# Shaping a minibinder for a bacterial DNA alkylation repair protein

Our target was a bacterial DNA alkylation repair protein, or possibly one domain of it. The site was mostly helical, with a stretch of aliphatic and aromatic side chains bordered by charged ones.

Target sequence: MHGVRRGRCLDHIFGVADSLLTDSDDMVQKGYGWMLKVASETYQQEVFEYVMKNKTSMPRTTLRYAIEKMPQDWRREAMKKDC

Starting minibinder, 73 residues: GYLKRVAEKIFERLAKKFGVPPDDEFVDKVEEPLEAVDEVDDDDDDDDDDDEADKVFADALEAIVEAILEQLG

In silico complex, binder last:
Amino acid sequence: MHGVRRGRCLDHIFGVADSLLTDSDDMVQKGYGWMLKVASETYQQEVFEYVMKNKTSMPRTTLRYAIEKMPQDWRREAMKKDC
Amino acid sequence: GYLKRVAEKIFERLAKKFGVPPDDEFVDKVEEPLEAVDEVDDDDDDDDDDDEADKVFADALEAIVEAILEQLG
Repeated sequence: MHGVRRGRCLDHIFGVADSLLTDSDDMVQKGYGWMLKVASETYQQEVFEYVMKNKTSMPRTTLRYAIEKMPQDWRREAMKKDC
Repeated sequence: GYLKRVAEKIFERLAKKFGVPPDDEFVDKVEEPLEAVDEVDDDDDDDDDDDEADKVFADALEAIVEAILEQLG
């Protein structure tokens, strides 16, 4: 489909997530978590790596949304609090 | 609906973070994507599993990002 999905869409997706990473508003957290969830349907590995890189800063609400479609093993790793 | 409000909240936060005032010209750029989200965000009860709504929402966020980048450029 869009060959630029790997490049441009991911840049925008992670750029948005970076900008909002520490926002404490519940709707903001849900929104970019949902965005990451959608992205994981196509770029599951890349989203997982982003989550693992940022999970210490990422709100738990966002984290739960972002990993919802991932395999159970990956979800368990992402939810772990230790690095 | 709720998804549209979420998208609008994200729009406001990104605009504020990048120092772009959400004036009428800026809002016009995101109006069509936000309307598309509102159409798929009919009620809250089915959104959890709706792949169509997910795609429309992601497209709306992309449009918001592009609108912000245009205002900054």

The binder's first helix lay against target Leu20, Met27 and Trp34 and reached an acidic loop bearing Asp23 and Asp25. Its third helix met target His12, Trp34, Met35 and Val38. Every structure and outcome here was computed, so experiments might tell a different story. Each variant was made from the current lead, initially the starting design, and compared with it.

## 1. Arg13Asn

For binding to the target, Arg13Asn was predicted to be harmful. Arg13, on the binder's first helix, had formed salt bridges with target Asp23 and Asp25 while resting against Val28. With asparagine, the binder could not be placed reliably. A short, neutral amide probably could not replace a long cation between two carboxylates.

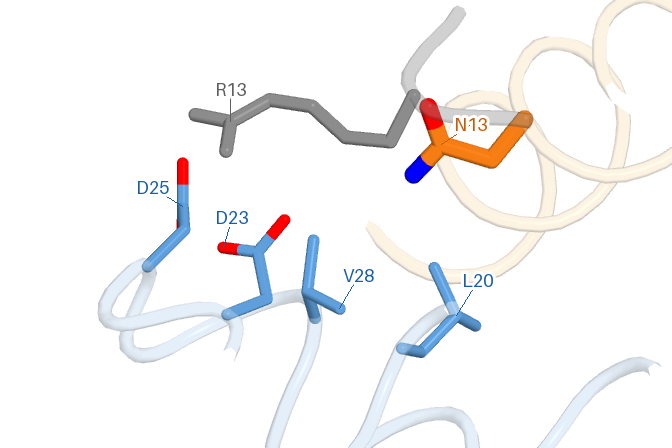
Arg13Asn, with the old side chain gray, the new one orange, and target Leu20, Asp23, Asp25 and Val28 blue. Here and below, any dashes link polar atoms that lie close in one sampled model; a bond that most other predictions lack is treated as absent in the text.

## 2. Arg13Glu

The Arg13Glu variant was expected to bind less avidly than the current lead. Again, no dependable complex emerged. Glutamate reversed the charge facing target Asp23 and Asp25, presumably turning attraction into repulsion.

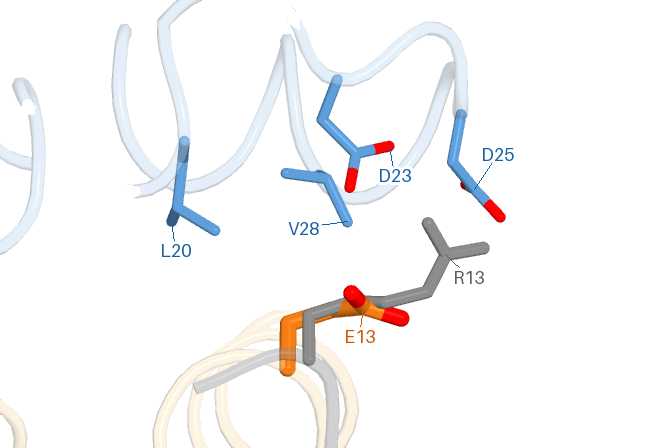
Arg13Glu with target Leu20, Asp23, Asp25 and Val28.

## 3. Leu3Thr

Carrying Leu3Thr, the binder matched the current lead in predicted binding. Near the start of the first helix, threonine touched target Trp34 as leucine had, although binder Val65 lost contact with target His12. A smaller, more polar side chain apparently sufficed here. As with every tie, the lead stayed unchanged.

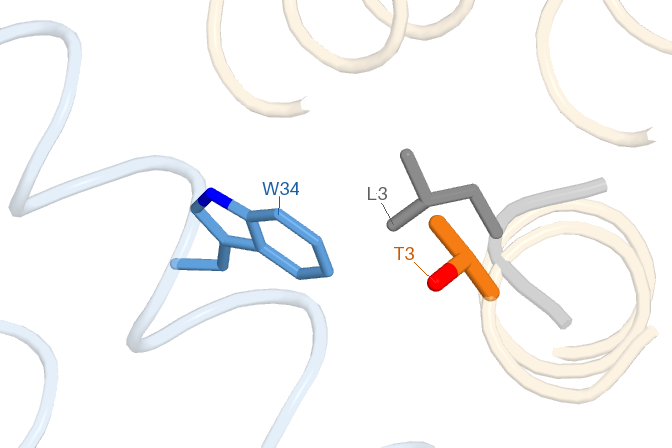
Leu3Thr with target Trp34.

## 4. Leu61Met/Glu62Asp/Glu66Gln/Leu69Lys

For modelled binding, Leu61Met/Glu62Asp/Glu66Gln/Leu69Lys was inconsequential. All four mutations lay in the third helix. Methionine preserved leucine's nonpolar contact with target Met35. The other three positions had only grazed the target; now binder Asp62 and Lys69 hydrogen-bonded to target His12, and Gln66 brushed it. Why no gain? Perhaps because surface hydrogen bonds often just replace bonds to water.

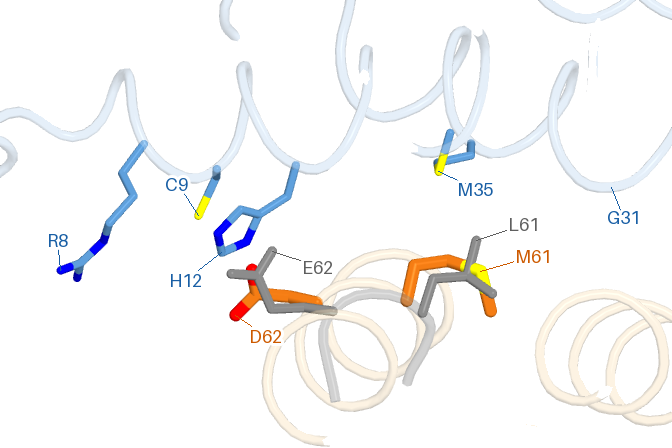
Glu62Asp and Leu61Met with target Arg8, Cys9, His12, Gly31 and Met35.

## 5. Leu3Gln/Arg5Pro/Lys9Ala/Leu61Asp

The Leu3Gln/Arg5Pro/Lys9Ala/Leu61Asp variant was predicted to bind far less avidly than the current lead. Previously, binder Leu3 had met target Trp34, Arg5 had skimmed Met27, Lys9 had paired with Asp25, and Leu61 had leaned on Met35. Afterward, the binder's placement was uncertain.

We had several suspects. Proline could have disrupted the first helix, alanine could not form lysine's salt bridge, and aspartate brought charge to a nonpolar contact. None could be blamed individually.

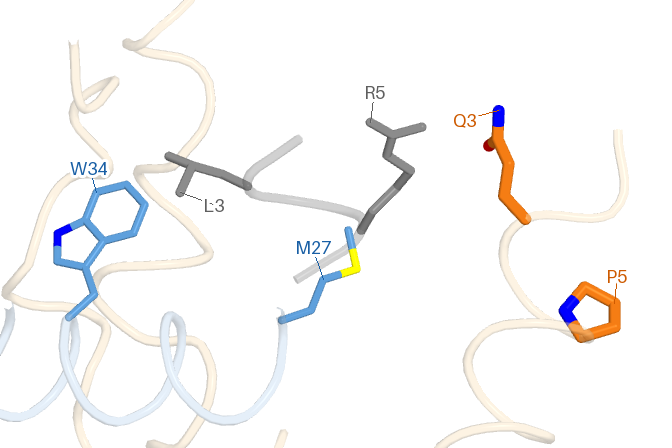
Leu3Gln and Arg5Pro laid onto the earlier design's pose, with target Met27 and Trp34.

## 6. Asp51Gln

With Asp51Gln, the binder was computed to bind on a par with the current lead. This third-helix aspartate had formed a salt bridge with target Lys69 but also sat near the like-charged Glu41. Glutamine made no lasting contact, and binder Ala58 slipped off target Val38. Losing an attraction and a repulsion together may have roughly balanced out.

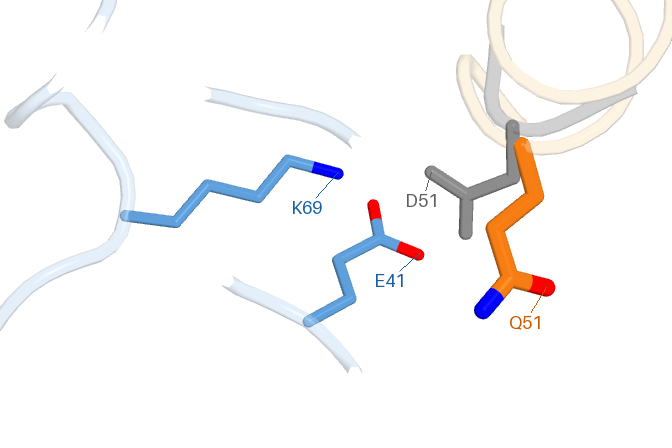
Asp51Gln with target Glu41 and Lys69.

## 7. Leu69Ile

Leu69Ile made little difference to predicted binding. Near the end of the third helix, isoleucine settled against target His12, which leucine had only brushed, and binder Val65 gained contact with target Val16. Rearranging the same nonpolar atoms apparently added too little to matter.

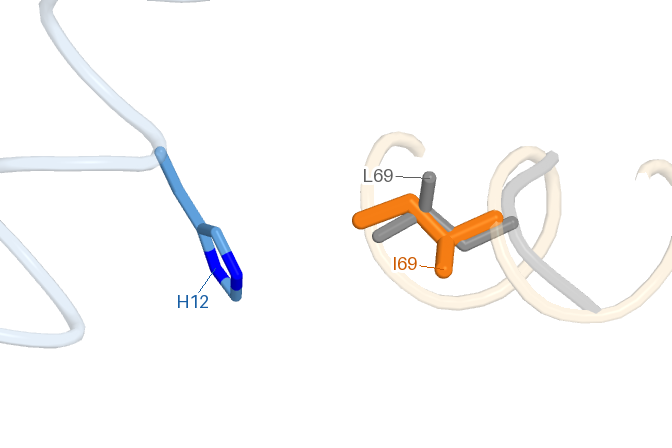
Leu69Ile with target His12.

## 8. Val65Tyr

The Val65Tyr variant was expected to bind more avidly than the current lead. From the third helix, valine had reached only target His12, whereas tyrosine spread across His12, Gly15 and Val16. Glycine leaves room on a helix surface, and the broad ring plausibly filled it.

Elsewhere, binder Tyr2, Phe18 and Ala58 gained contacts with target Trp34, Ser19 and Met35, respectively. Binder Leu14 left target Val16, and binder Asp54 lost its hydrogen bond to Trp34 and its contact with Val38. This variant became the lead.

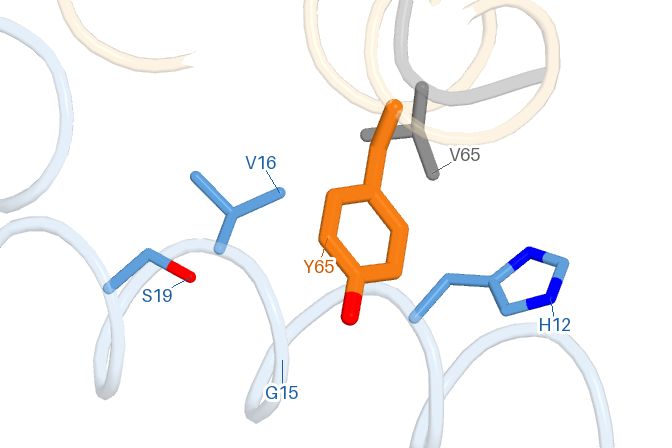
Val65Tyr with target His12, Gly15, Val16 and Ser19.

## 9. Glu12Leu/Phe18His/Ala36Lys/Glu66Met

Bearing Glu12Leu/Phe18His/Ala36Lys/Glu66Met, the binder equalled the current lead in modelled binding. Its positions 12 and 36 had no stable partner before or after. His18 replaced phenylalanine's packing against target Ser19 with a hydrogen bond, while Met66 stayed against target His12 but gave up glutamate's hydrogen bond. Binder Leu14 regained target Val16, and binder Lys17 lost its bond to the Ser19 backbone. These trades may have cancelled.

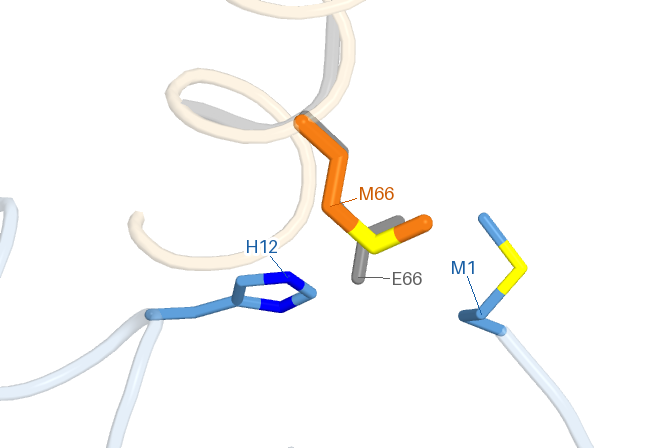
Glu66Met with target Met1 and His12.

## 10. Asp49Pro

For binding to the target, Asp49Pro was predicted to be beneficial. In the acidic loop before the binder's third helix, aspartate had lacked a steady partner. Proline lay against target Trp34, and binder Asp54 recovered contact with target Val38. Proline rings pack well on aromatic faces and also restrict the backbone, so either effect could have helped. The mutation joined Val65Tyr in the lead.

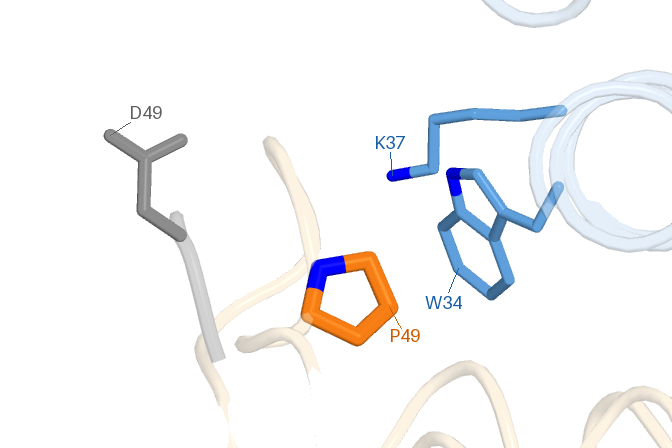
Asp49Pro with target Trp34 and Lys37, the old binder laid onto the new pose.

## 11. Asp23Ser/Phe26Leu/Asp54Ser/Glu66Arg

The Asp23Ser/Phe26Leu/Asp54Ser/Glu66Arg variant was computed to bind more avidly than the current lead. Binder positions 23, in a loop, and 26, in the second helix, made no persistent target contact in either form. On the third helix, Asp54 had formed a salt bridge with target Lys37 and packed against Val38; serine only skimmed both. Arg66 kept glutamate's contact with target His12 without its hydrogen bond.

The contacts did not explain this gain. Trimming the binder's heavy negative charge might have helped, but no single mutation could take credit. All four were carried forward.

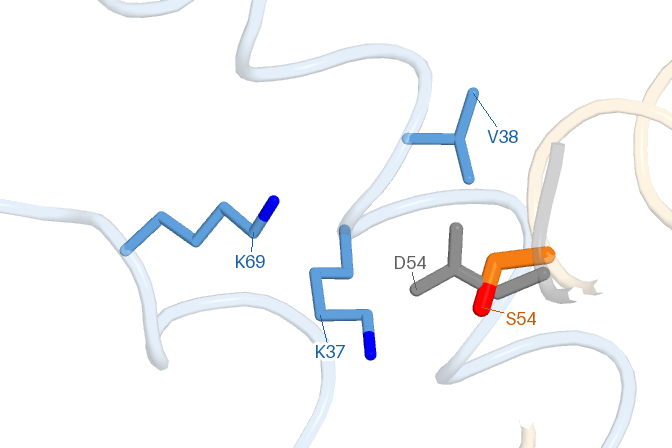
Asp54Ser with target Lys37, Val38 and Lys69.

## 12. Phe18His

Carrying Phe18His, the binder was predicted to match the current lead. This first-helix phenylalanine had scarcely reached target Ser19, whereas histidine hydrogen-bonded to it. As in variant 9, that bond came without an overall gain, perhaps because water served the serine equally well.

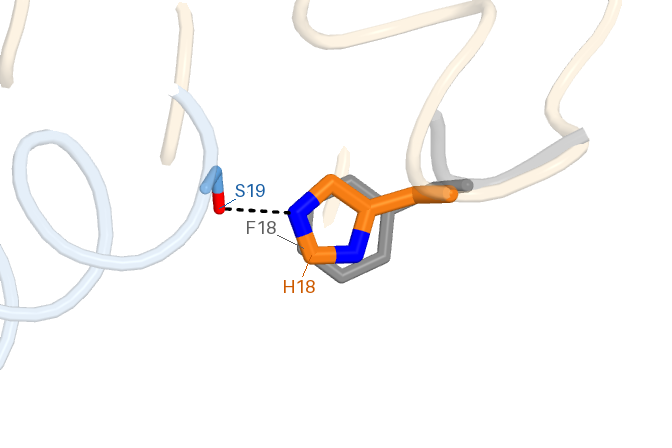
Phe18His with target Ser19.

## 13. Asp59Gln

For computed binding, Asp59Gln was inconsequential. The third-helix aspartate had formed a salt bridge with target Arg8, and glutamine found no regular partner. That ion pair seemed dispensable, unlike those made by binder Arg13.

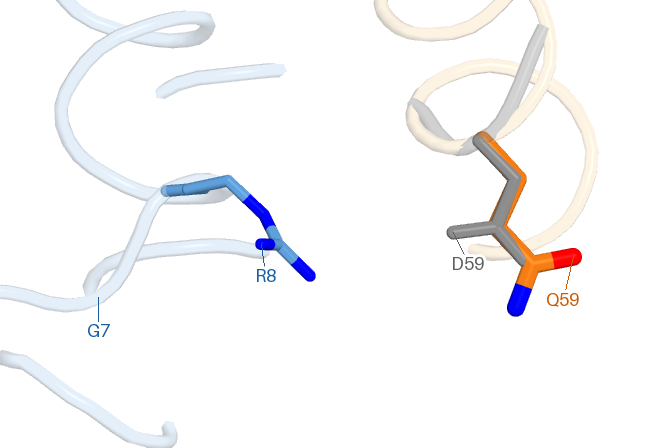
Asp59Gln with target Gly7 and Arg8.

## 14. Asp48Val

The Asp48Val variant was expected to bind about as well as the current lead. In the binder's loop, Asp48 had both hydrogen-bonded to and rested on the target's own Tyr65. Valine kept only the packing, suggesting that a nonpolar contact could serve in place of the polar one.

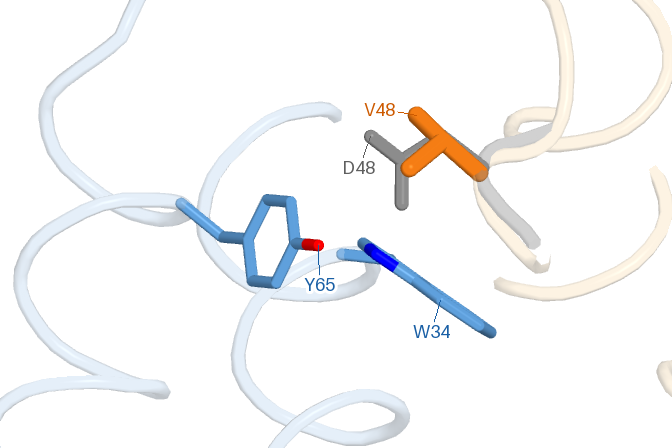
Asp48Val with target Trp34 and Tyr65.

## 15. Tyr2Arg/Leu14Phe/Asp47Pro/Asp48Thr

With Tyr2Arg/Leu14Phe/Asp47Pro/Asp48Thr, the binder underperformed the current lead in predicted binding. On the first helix, Arg2 lost tyrosine's contact with target Met27, while Phe14 added target Val16 and Ser19 to leucine's contact with Leu20. In the loop, position 47 stayed unengaged, and Thr48 lost the hydrogen bond to target Tyr65, merely grazing it and Trp34.

Binder Val6 and Lys9 also lost contact with target Trp34 and Met27, respectively. A looser fit early in the first helix may have outweighed phenylalanine's wider reach.

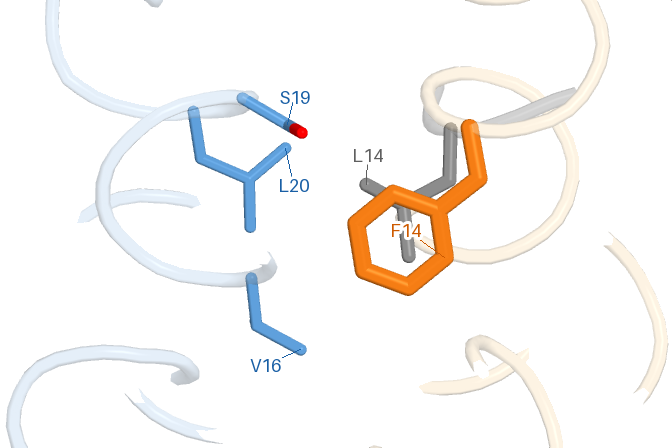
Leu14Phe with target Val16, Ser19 and Leu20.

## 16. Arg13Phe

Arg13Phe was predicted to be very harmful to binding. Phenylalanine offered bulk but no charge to replace arginine's salt bridges with target Asp23 and Asp25, and no trustworthy binding arrangement emerged. Neutral polar, acidic and aromatic replacements had now all fared worse, suggesting that this loop favored a positive charge with long reach.

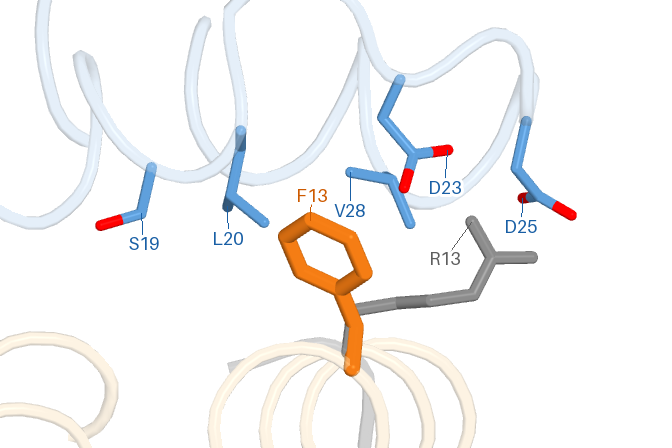
Arg13Phe laid onto the earlier design's pose, with target Ser19, Leu20, Asp23, Asp25 and Val28.

## 17. Asp48His

The Asp48His variant was modelled as binding about as avidly as the current lead. Histidine shifted this loop position's hydrogen bond and packing from target Tyr65 to Glu68, while binder Asp47 picked up a backbone hydrogen bond with that tyrosine. The loop seemed able to swap partners at little cost.

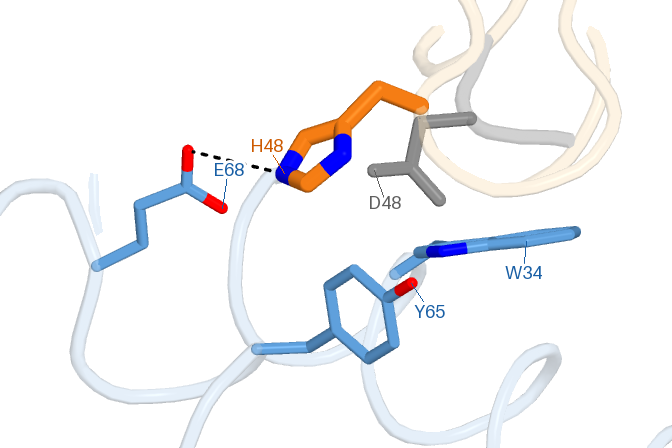
Asp48His with target Trp34, Tyr65 and Glu68.

## 18. Val6Met/Leu14Glu/Asp48Val/Ser54Leu

Bearing Val6Met/Leu14Glu/Asp48Val/Ser54Leu, the binder fell short of the current lead in computed binding. Yet its contacts broadened. Met6 added target Lys30 and Gly31 to valine's Met27 and Trp34. Val48 lost a hydrogen bond but lay against target Trp34 and Tyr65, and Leu54 met target Trp34 and Lys37 where serine had made only glancing contacts.

Glu14 hydrogen-bonded to target Ser19 but also put a carboxylate where leucine had met Leu20. Stripping water from that charge was one plausible cost, though this mutation was not tested alone.

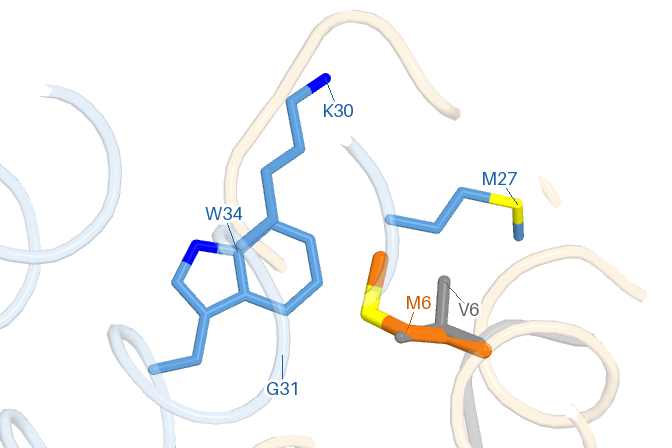
Val6Met with target Met27, Lys30, Gly31 and Trp34.

## 19. Lys17Arg/Ser54Val/Asp59Thr/Tyr65Arg

For predicted binding, Lys17Arg/Ser54Val/Asp59Thr/Tyr65Arg was harmful. Binder Arg17 kept lysine's contact with target Ser19, Val54 settled on target Trp34 and Val38, and Thr59 lost the bridge to target Arg8. Binder Asp48 also released target Tyr65, which gained a backbone hydrogen bond with binder Asp47.

Binder Arg65 still covered target His12, Gly15 and Val16, even adding a hydrogen bond to His12. A flexible, charged chain may have suited that patch less than a ring did, but the accompanying mutations left the cause open.

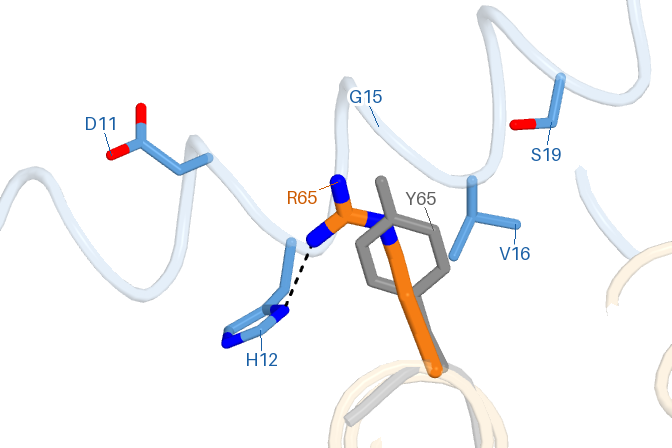
Tyr65Arg with target Asp11, His12, Gly15, Val16 and Ser19.

## What this target wanted from a binder

The best design overall was variant 11, which carried Asp23Ser/Phe26Leu/Asp49Pro/Asp54Ser/Val65Tyr/Glu66Arg and was predicted to bind far better than the starting design.

Final sequence: GYLKRVAEKIFERLAKKFGVPPSDELVDKVEEPLEAVDEVDDDDDDDDPDDEASKVFADALEAIYRAILEQLG

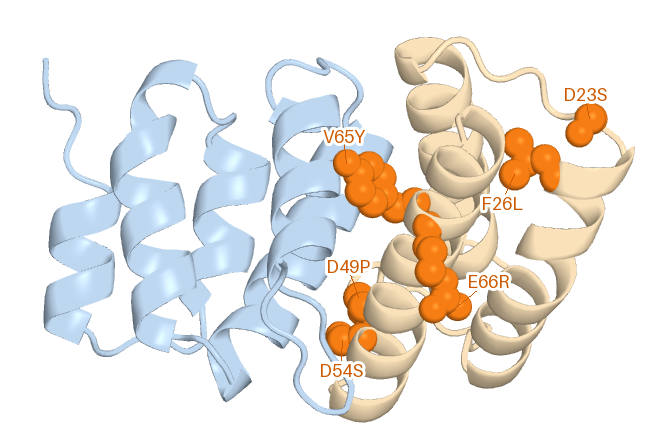
The final complex, with the target pale blue, the binder pale orange, and side chains that differ from the start as orange spheres.

The predictions favored arginine at binder position 13, facing target Asp23 and Asp25, with binder Lys9 alongside. They favored tyrosine at position 65, over target His12, Gly15 and Val16, and proline at position 49, against target Trp34. Nonpolar binder residues Val6, Ile10, Leu14, Phe57, Ala58 and Leu61 covered the middle of the site, with Tyr2 on target Met27. A less acidic binder may also have been preferred, while positions 3, 18, 48, 51, 59 and 69 tolerated the single substitutions tried.

Above all, the predictions argued against replacing Arg13. More tentatively, since the evidence came from combined mutations, they disfavored proline within the first helix and charged side chains at binder positions 2, 14, 61 and 65.